# Side-chain requirements of a nanobody against an HSP70 12A-like protein

A site built from a β-strand and a nearby helix poses two chemical problems at once: the strand offers backbone hydrogen bonds that demand precise alignment, while the helix mixes greasy surface with long, positively charged side chains. Such a site was examined on a heat shock 70 kDa protein 12A-like protein from percomorph fish, possibly a single domain of it. All structures and binding outcomes were computed, and none was measured experimentally.

Target sequence: MGDSYIIAIDFGTAYSGYAFSMTPKEKQIEPFLKRWGKELGLDTPKTPTCILFNEEEEFLKFGYEAKTTYTNMRGEAAREHYFFEAFKMALYGTTLNRDVMIKAANGKSMKALKIFTEALRYLKEDALETISAKTGRKFIASDFTWVLTVPAIWDPSAKQFMREAATQAVL

Starting nanobody (VHH) sequence: EVQLVESGGGLVQAGGSLRLSCAASGSISGAKEIGWYRQAPGKQRVVVASILLKRIYIYSNSVKGRFTISRDNAKNTVYLQMNSLKPEDTAVYYCWLELTPTLDYWGQGTQVTVSS

Computed backbone of the complex, before any changes:
């Protein structure tokens, strides 16, 4: 296993996605960009940065699926679930630490660190599953070099916050 | 306990390249994270690039594709290759190393100035 096995995650404010490349077969294996939204008749290079949790704060869905599932909820179900979209915007101008809270659509709050951790975990697991499906081989996170991109305005505390999230997601 | 010394800064024309080095006084092989931050005049110190757990490479949006971070554990050195430099890259660049969540080290900084 060489260091030519690379997954790049774009965890964006409004949209997120990933791409991967695998060498030494670099010339034989083109970089792959995951496409999203086919269940909705779409074919986009990124999915909305949206995440849905149940009332026990357990991860349910990310991206298009989170958005469609939440918008189809009614009454008590909608009030019991935690839905977040564009949630990185809530952190601009805020000193980040493990106790920062973000308010969900239902008005209740969850720790930002958990939200970011579960978002990264989802992208990691989706990437590993997609690569396994395409190659017929089993992979774990440590088989890859990971490349993450962060906003240019993040200070050391914001960067440290993202590092903690990536660590907890077991990247 | 660990000292970090940056070198390689200077004055360069836009479009040019520089390679920064950060020599550590002790082993960096046990560091949880090591990397580079920068601070432009009148602005806050912000992330440029870092290596987490030797396998997770983190880049600021503003430098992705132009800058490359690398490390040499045998030499206890981390590098930042800066290509396609822009005036907006003008800043003091700081090396940073984290051994534990509550114990980190900063270098003194090296000035990079990119002229039009």
């Amino acid at each position: 296993m060489g260091d030519s096995y690379i997954i790049a995650i774009d965890f964006g404010t409004a949209y997120s996605g990933y791409a991967f490349s695998m060498t030494p077969k670099e010339k034989q294996i083109e970089p792959f960009l995951k496409r999203w939204g086919k269940e909705l008749g779409l074919d986009t290079p990124k999915t909305p940065t949206c995440i849905l949790f149940n009332e026990e704060e357990e991860f349910l869905k990310f991206g298009y699926e989170a958005k469609t599932t939440y918008t189809n909820m009614r009454g008590e179900a909608a009030r019991e679930h935690y839905f977040f979209e564009a949630f990185k915007m809530a952190l601009y101008g805020t000193t980040l630490n493990r106790d920062v809270m973000i308010k969900a659509a239902n008005g209740k709050s969850m720790k930002a660190l958990k939200i970011f951790t579960e978002a990264l975990r989802y992208l990691k697991e989706d990437a590993l599953e997609t690569i396994s499906a395409k190659t017929g081989r089993k992979f774990i996170a440590s088989d890859f070099t990971w490349v993450l991109t962060v906003p240019a305005i993040w200070d050391p505390s914001a960067k440290q916050f993202m590092r903690e999230a990536a660590t907890q997601a077991v990247l | 306990e660990v000292q970090l010394v940056e070198s390689g800064g200077g004055l360069v024309q836009a479009g040019g390249s520089l390679r920064l080095s950060c020599a550590a006084s002790g082993s960096i092989s046990g560091a949880k994270e090591i990397g580079w931050y920068r601070q432009a005049p009148g602005k806050q110190r912000v992330v440029v690039a870092s290596i987490l757990l030797k396998r997770i490479y983190i880049y600021s949006n503003s430098v992705k594709g132009r800058f490359t971070i690398s490390r040499d554990n045998a030499k206890n050195t981390v590098y930042l290759q800066m290509n396609s430099l822009k005036p907006e890259d003008t800043a003091v660049y700081y090396c940073w190393l984290e051994l534990t969540p509550t114990l980190d080290y900063w270098g003194q900084g090296t000035q990079v100035t990119v002229s039009s």

Residues were numbered sequentially along each chain, without an antibody numbering scheme. In the starting model, the binder's CDR2 paired with the target strand from Trp146 to Val150. Binder Glu33 and Glu98 faced the target helix bearing Lys159 and Arg163, and framework residues covered the target's Ile153, Trp154 and Pro156. Each mutant was made from the running best and compared with it.

## CDR1 and CDR2 at the target helix

Variant E33G/I34V was predicted to behave as an improved binder. In CDR1, Glu33 had formed salt bridges with target Lys159 and Arg163, whereas glycine made no lasting contact, and position 34 stayed off the target throughout. Binder Leu52 gained contact with target Met162, and binder Arg45 with target Pro156. Removing the glutamate may have let the surfaces settle differently, although the substitutions were not separated. This mutant became the running best.

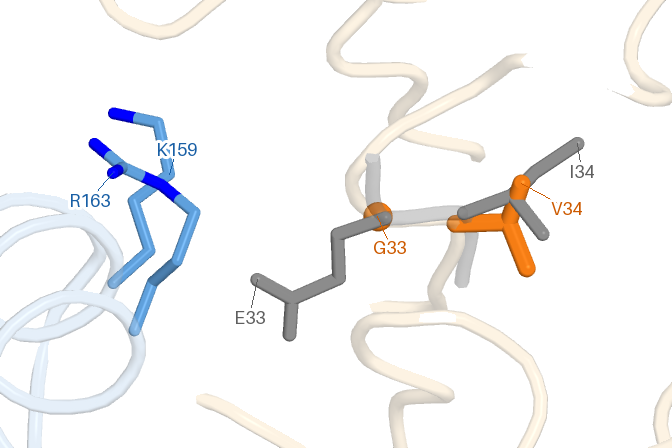
E33G and I34V near target Lys159 and Arg163, with old side chains in gray, new ones in orange and target residues in blue. Here and below, any dashes link polar atoms that lie close in one sampled model; the discussion ignores those that don't recur across predictions.

With the running best as the baseline, G33D/L52Y/Y57I lowered predicted affinity. Asp33 formed a salt bridge with target Arg163, and Tyr52 in CDR2 added target Lys159 to the leucine's contacts with Met162 and Arg163. Ile57 kept the tyrosine's backbone bonds and its contacts with target Thr145 and Val147. These contacts did not explain the decline.

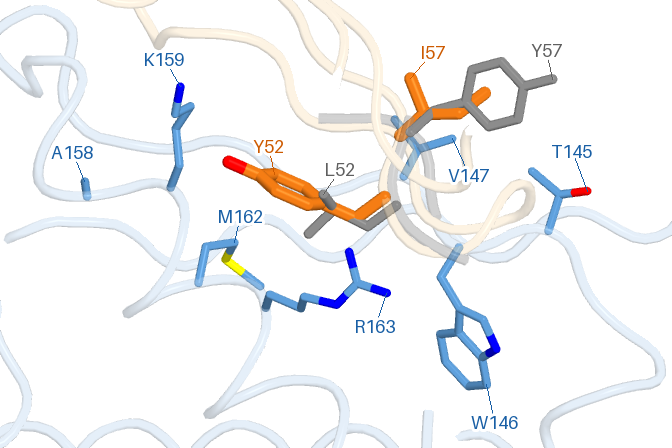
Y57I and L52Y with target Thr145 to Val147, Lys159, Met162 and Arg163.

## The CDR2 strand and its surroundings

Following Y59W/D104M, the target was expected to be bound far worse, and no reliable complex emerged. Binder Tyr59 had rested against target Val147 while pairing with the backbone of Leu148 and Val150. Asp104 in CDR3 had formed a salt bridge with target Lys159, which methionine cannot do. Either that loss or the bulkier ring could have been responsible.

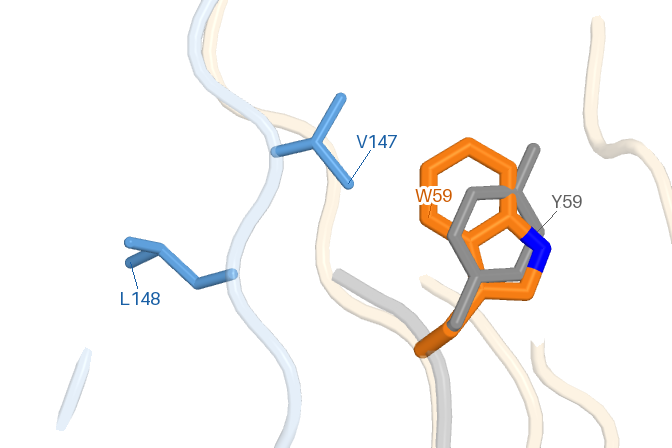
Y59W beside target Val147 and Leu148.

After K32L/G33D/Y57I, the binder was predicted to bind more loosely. Leu32 grazed target Arg163, where the lysine had made no regular contact. Asp33 bridged to target Lys159 and Arg163, and Ile57 kept the strand pairing. However, the binder lost side-chain contacts with target Trp154, Pro156 and Met162, suggesting that the added charge pairs did not compensate for lost nonpolar contact.

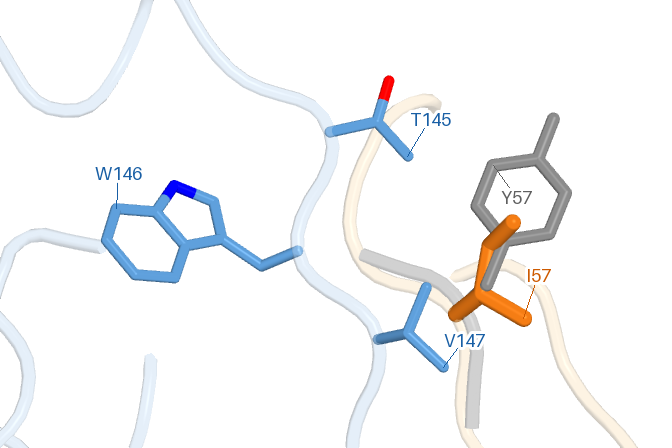
Y57I against target Thr145, Trp146 and Val147.

When R55K/Y59R/W96F was made, the binder was computed to bind far worse and could not be placed with confidence. Arg55 in CDR2 had touched target Ser142 and hydrogen-bonded to the backbone of Trp146 and Leu171, while Trp96 in CDR3 had lain against target Lys159. Lysine and phenylalanine offer less reach and surface, and Arg59 replaced a ring beside target Val147 with a charge. Their individual costs remained unknown.

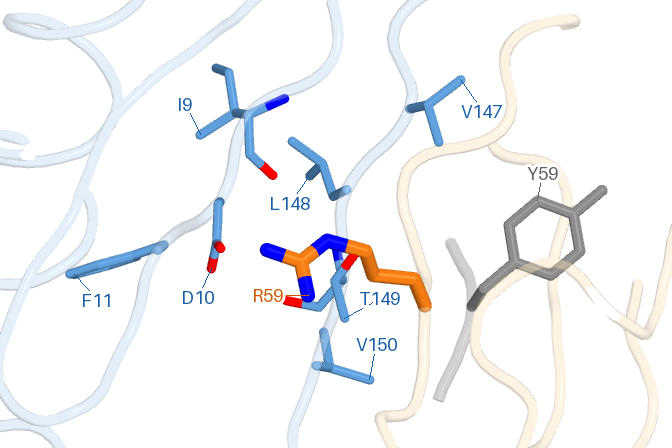
Y59R, laid onto the earlier design's pose, near target Asp10 and Val147 to Val150.

Engineered into the running best, L52V/R55T greatly loosened predicted binding and left no dependable binding mode. Both replacements were shorter and β-branched. Plausibly, Val52 could not span target Met162 and Arg163 as leucine had, or Thr55 could not reach target Leu171.

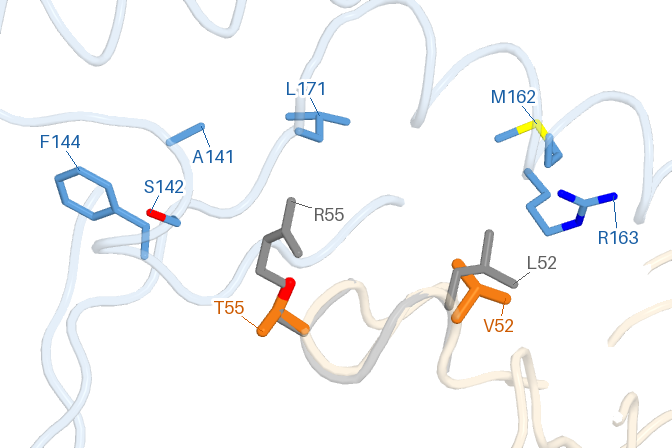
R55T and L52V with target Ser142, Met162, Arg163 and Leu171.

Variant R55Y/Y57F/E98G was modelled as a severely compromised binder, again without a credible complex. It exchanged Arg55 for a rigid ring, removed the hydroxyl from Tyr57 and deleted the salt bridge between Glu98 in CDR3 and target Arg163. The repeated failures on replacing Arg55 suggested that it mattered, though other substitutions always accompanied it.

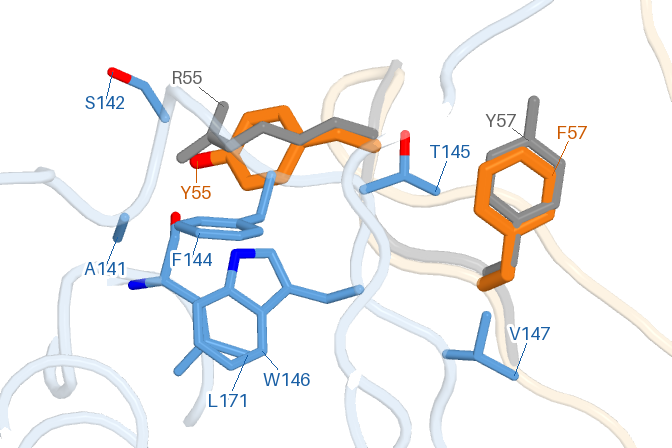
R55Y and Y57F, laid onto the earlier design's pose, with target Ser142, Thr145 to Val147 and Leu171.

## Around target Lys159, Met162 and Arg163

Relative to the running best, G33D/L52Y/L53N raised predicted affinity. Asp33 paired with target Arg163, where glycine had offered nothing. Tyr52 kept the leucine's contacts with target Met162 and Arg163, reached Lys159 and hydrogen-bonded to its backbone, combining a broad ring with a polar tip. In CDR2, Leu53 had only brushed target Thr167, and Asn53 stayed clear of the target. Framework Tyr37 also gained a hydrogen bond to the backbone of target Asp155.

The earlier mutant containing G33D and L52Y had fared worse, so the difference lay in keeping Tyr57, introducing Asn53, or both. All three substitutions were carried forward, with Val34, as the new running best.

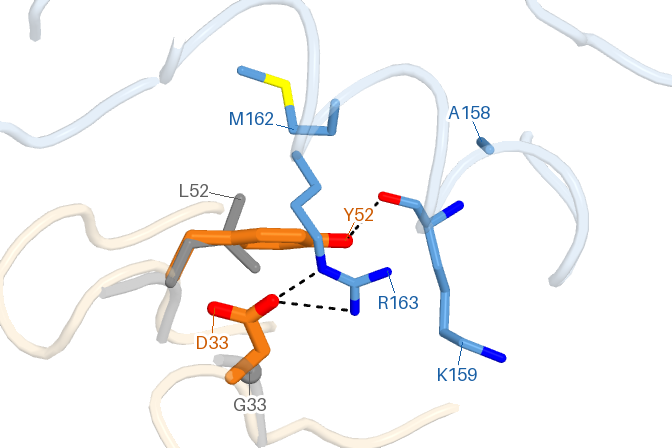
L52Y and G33D beside target Ala158, Lys159, Met162 and Arg163.

Following D33E/Y52L, which restored two starting residues, the target was predicted to be bound far worse. Glu33 bridged to target Lys159 as well as Arg163, but Leu52 retained only Arg163, losing Met162 and the bond to the Lys159 backbone. Binder Tyr37 also lost its hold on target Asp155 and Lys159. A close fit against the helix appeared to matter more than an extra salt bridge.

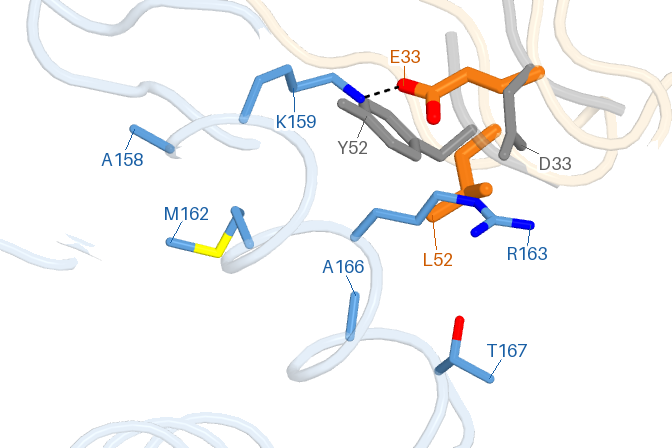
Y52L and D33E with target Lys159, Met162, Arg163 and Ala166.

After K32L/Y57I/T102S, the binder was expected to bind much more loosely, and its position on the target became uncertain. Neither Lys32 nor Thr102 in CDR3 had contacted the target consistently. Only Tyr57, lying over target Thr145 and Val147, had an evident role to lose.

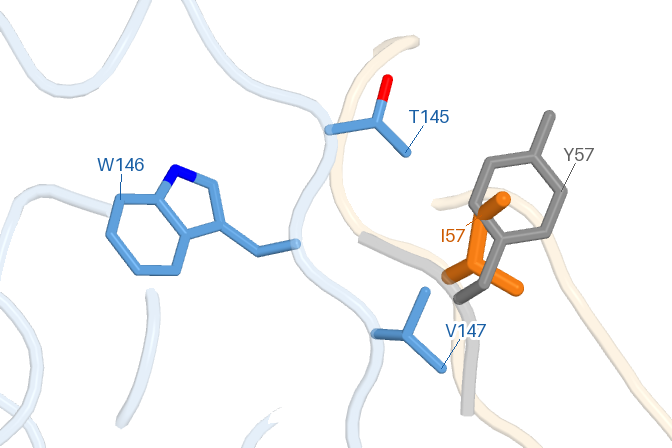
Y57I near target Thr145, Trp146 and Val147.

When D33Y/Y52D/Y59F was introduced, predicted binding was far worse, with no trustworthy arrangement of the chains. Tyr33 could not supply the charge that had paired with target Arg163, and Asp52 put a small carboxylate where a ring had covered target Met162. Phe59 lacked only a hydroxyl, but its effect could not be separated from these larger changes.

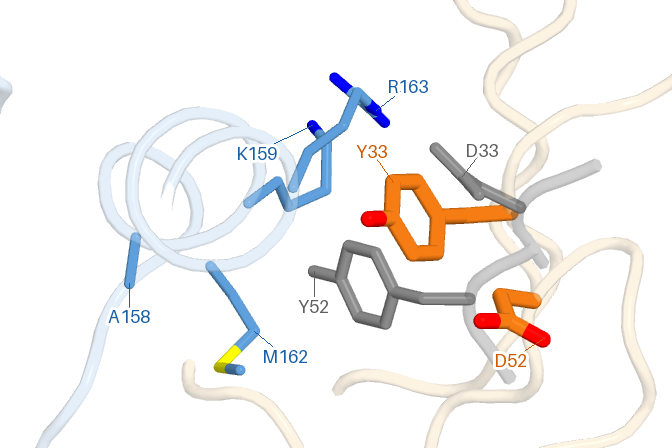
Y52D and D33Y, laid onto the earlier design's pose, near target Lys159, Met162 and Arg163.

## The strand edge and the neighboring loops

Engineered into the running best, K54G/Y57I greatly loosened modelled binding. Position 54 in CDR2 made no lasting contact as either residue, although glycine may have made the loop more flexible. Ile57 kept its backbone bonds and target Thr145 but lost Val147. Binder Tyr37 and Tyr52 also lost their hydrogen bonds to the target backbone.

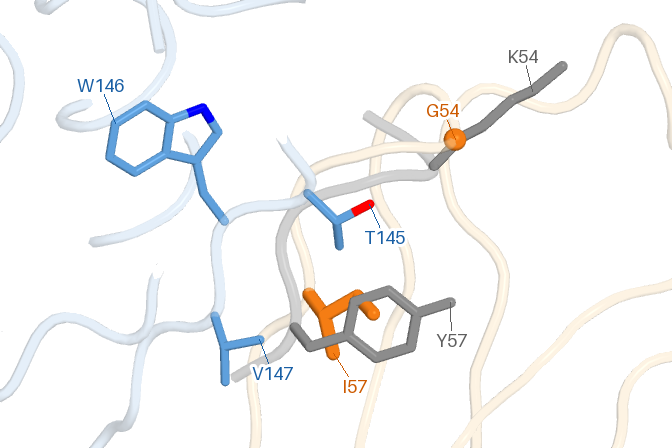
Y57I and K54G with target Thr145, Trp146 and Val147.

Variant Y57I/T102S was predicted to behave as a compromised binder. Ser102, like the threonine, stayed off the target, and Ile57 again lost target Val147. Binder Ile56 slipped from target Trp146, and binder Gln44 lost its bond to target Ile153. The corresponding mutant with K32L had fared far worse, suggesting an added cost for Leu32 in this background.

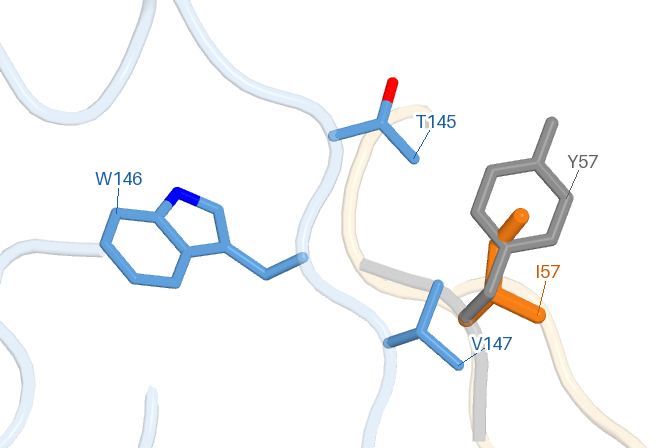
Y57I alongside target Thr145, Trp146 and Val147.

Against the same baseline, K32L/Y57I sharply lowered predicted affinity, and no convincing complex formed. The earlier collapse therefore had not required T102S. Since Lys32 had no regular target partner, the contacts did not explain why its replacement would aggravate the loss of the Tyr57 ring.

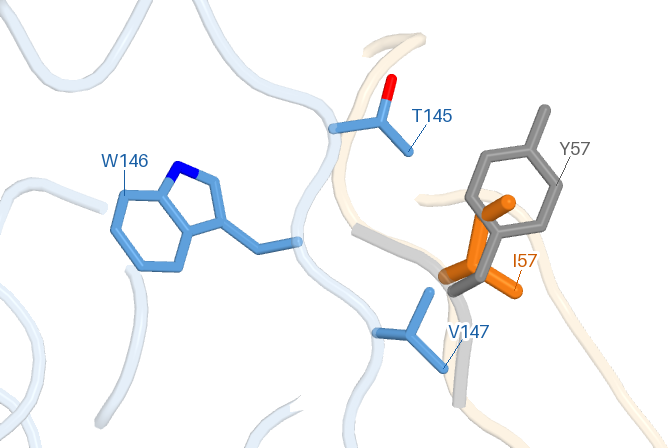
Y57I with target Thr145, Trp146 and Val147.

Following D33S/W96Y, the target was expected to be bound worse. The neutral Ser33 gave up the salt bridge with target Arg163, while Tyr96 still lay against target Lys159, as tryptophan had. Binder Tyr37 lost its bond to target Asp155. The missing charge was a plausible cause, although the smaller ring could have contributed.

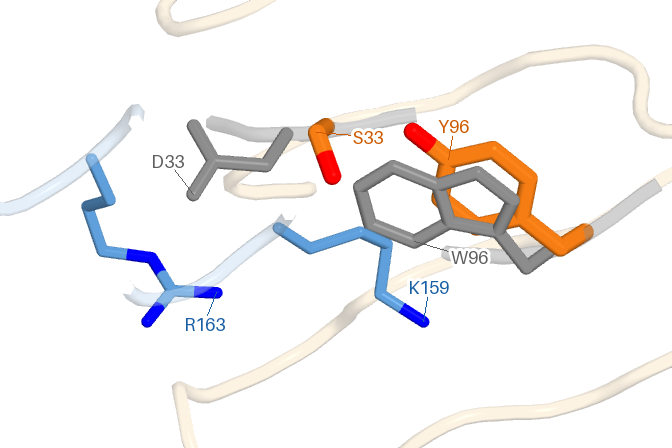
W96Y and D33S beside target Lys159 and Arg163.

After Y57I/L99F, the binder was computed to bind much more loosely. Position 99 in CDR3 made no consistent contact with either side chain. Ile57 remained paired with the target strand but lost Val147, and binder Ile56 lost target Trp146. Every mutant containing Y57I had declined, even where its contacts survived, which suggested that isoleucine suited this position less well than tyrosine.

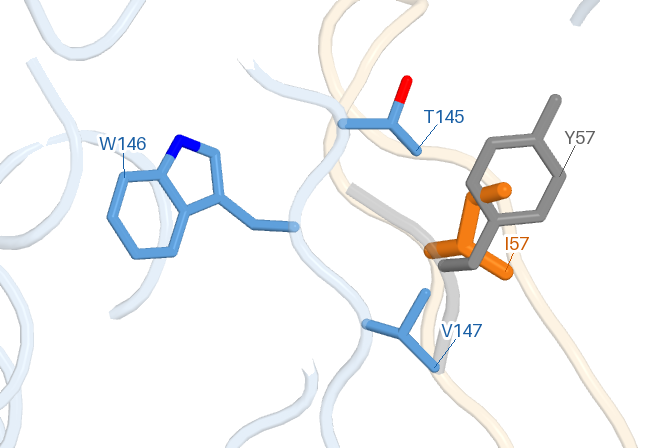
Y57I next to target Thr145, Trp146 and Val147.

## The preferred interface

The best design overall came from G33D/L52Y/L53N and differed from the start by E33D, I34V, L52Y and L53N. It was predicted to bind far better than the starting nanobody, with moderate confidence in the modelled interface.

Final sequence: EVQLVESGGGLVQAGGSLRLSCAASGSISGAKDVGWYRQAPGKQRVVVASIYNKRIYIYSNSVKGRFTISRDNAKNTVYLQMNSLKPEDTAVYYCWLELTPTLDYWGQGTQVTVSS

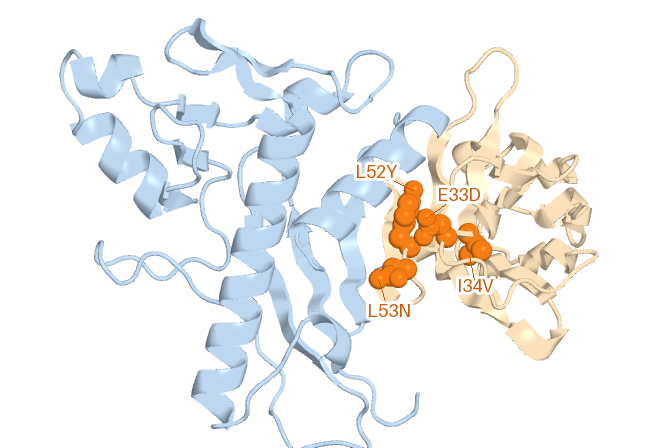
The whole final complex, with the target in pale blue, the binder in pale orange and side chains differing from the start as orange spheres.

The predictions favored an intact binder strand paired with target Trp146, Leu148 and Val150. Along it, they favored the long Arg55 reaching target Leu171, nonpolar Ile56 and Ile58, and tyrosines at 57 and 59 over target Val147. At the helix, they favored Tyr52 against target Lys159, Met162 and Arg163 together with the short acidic Asp33. Binder Glu98 paired with target Arg163, and binder Asp104 and Trp96 met target Lys159. Framework Tyr37, Gln44 to Val47 and Trp106 covered the target from Ile153 to Pro156.

The changes to avoid were isoleucine at 57, replacement of Arg55 or Tyr59, a small residue at 52, leucine at 32, and extra salt bridges gained at the expense of close fit. Because all substitutions were tested in combination, these preferences remained inferences about predicted binding.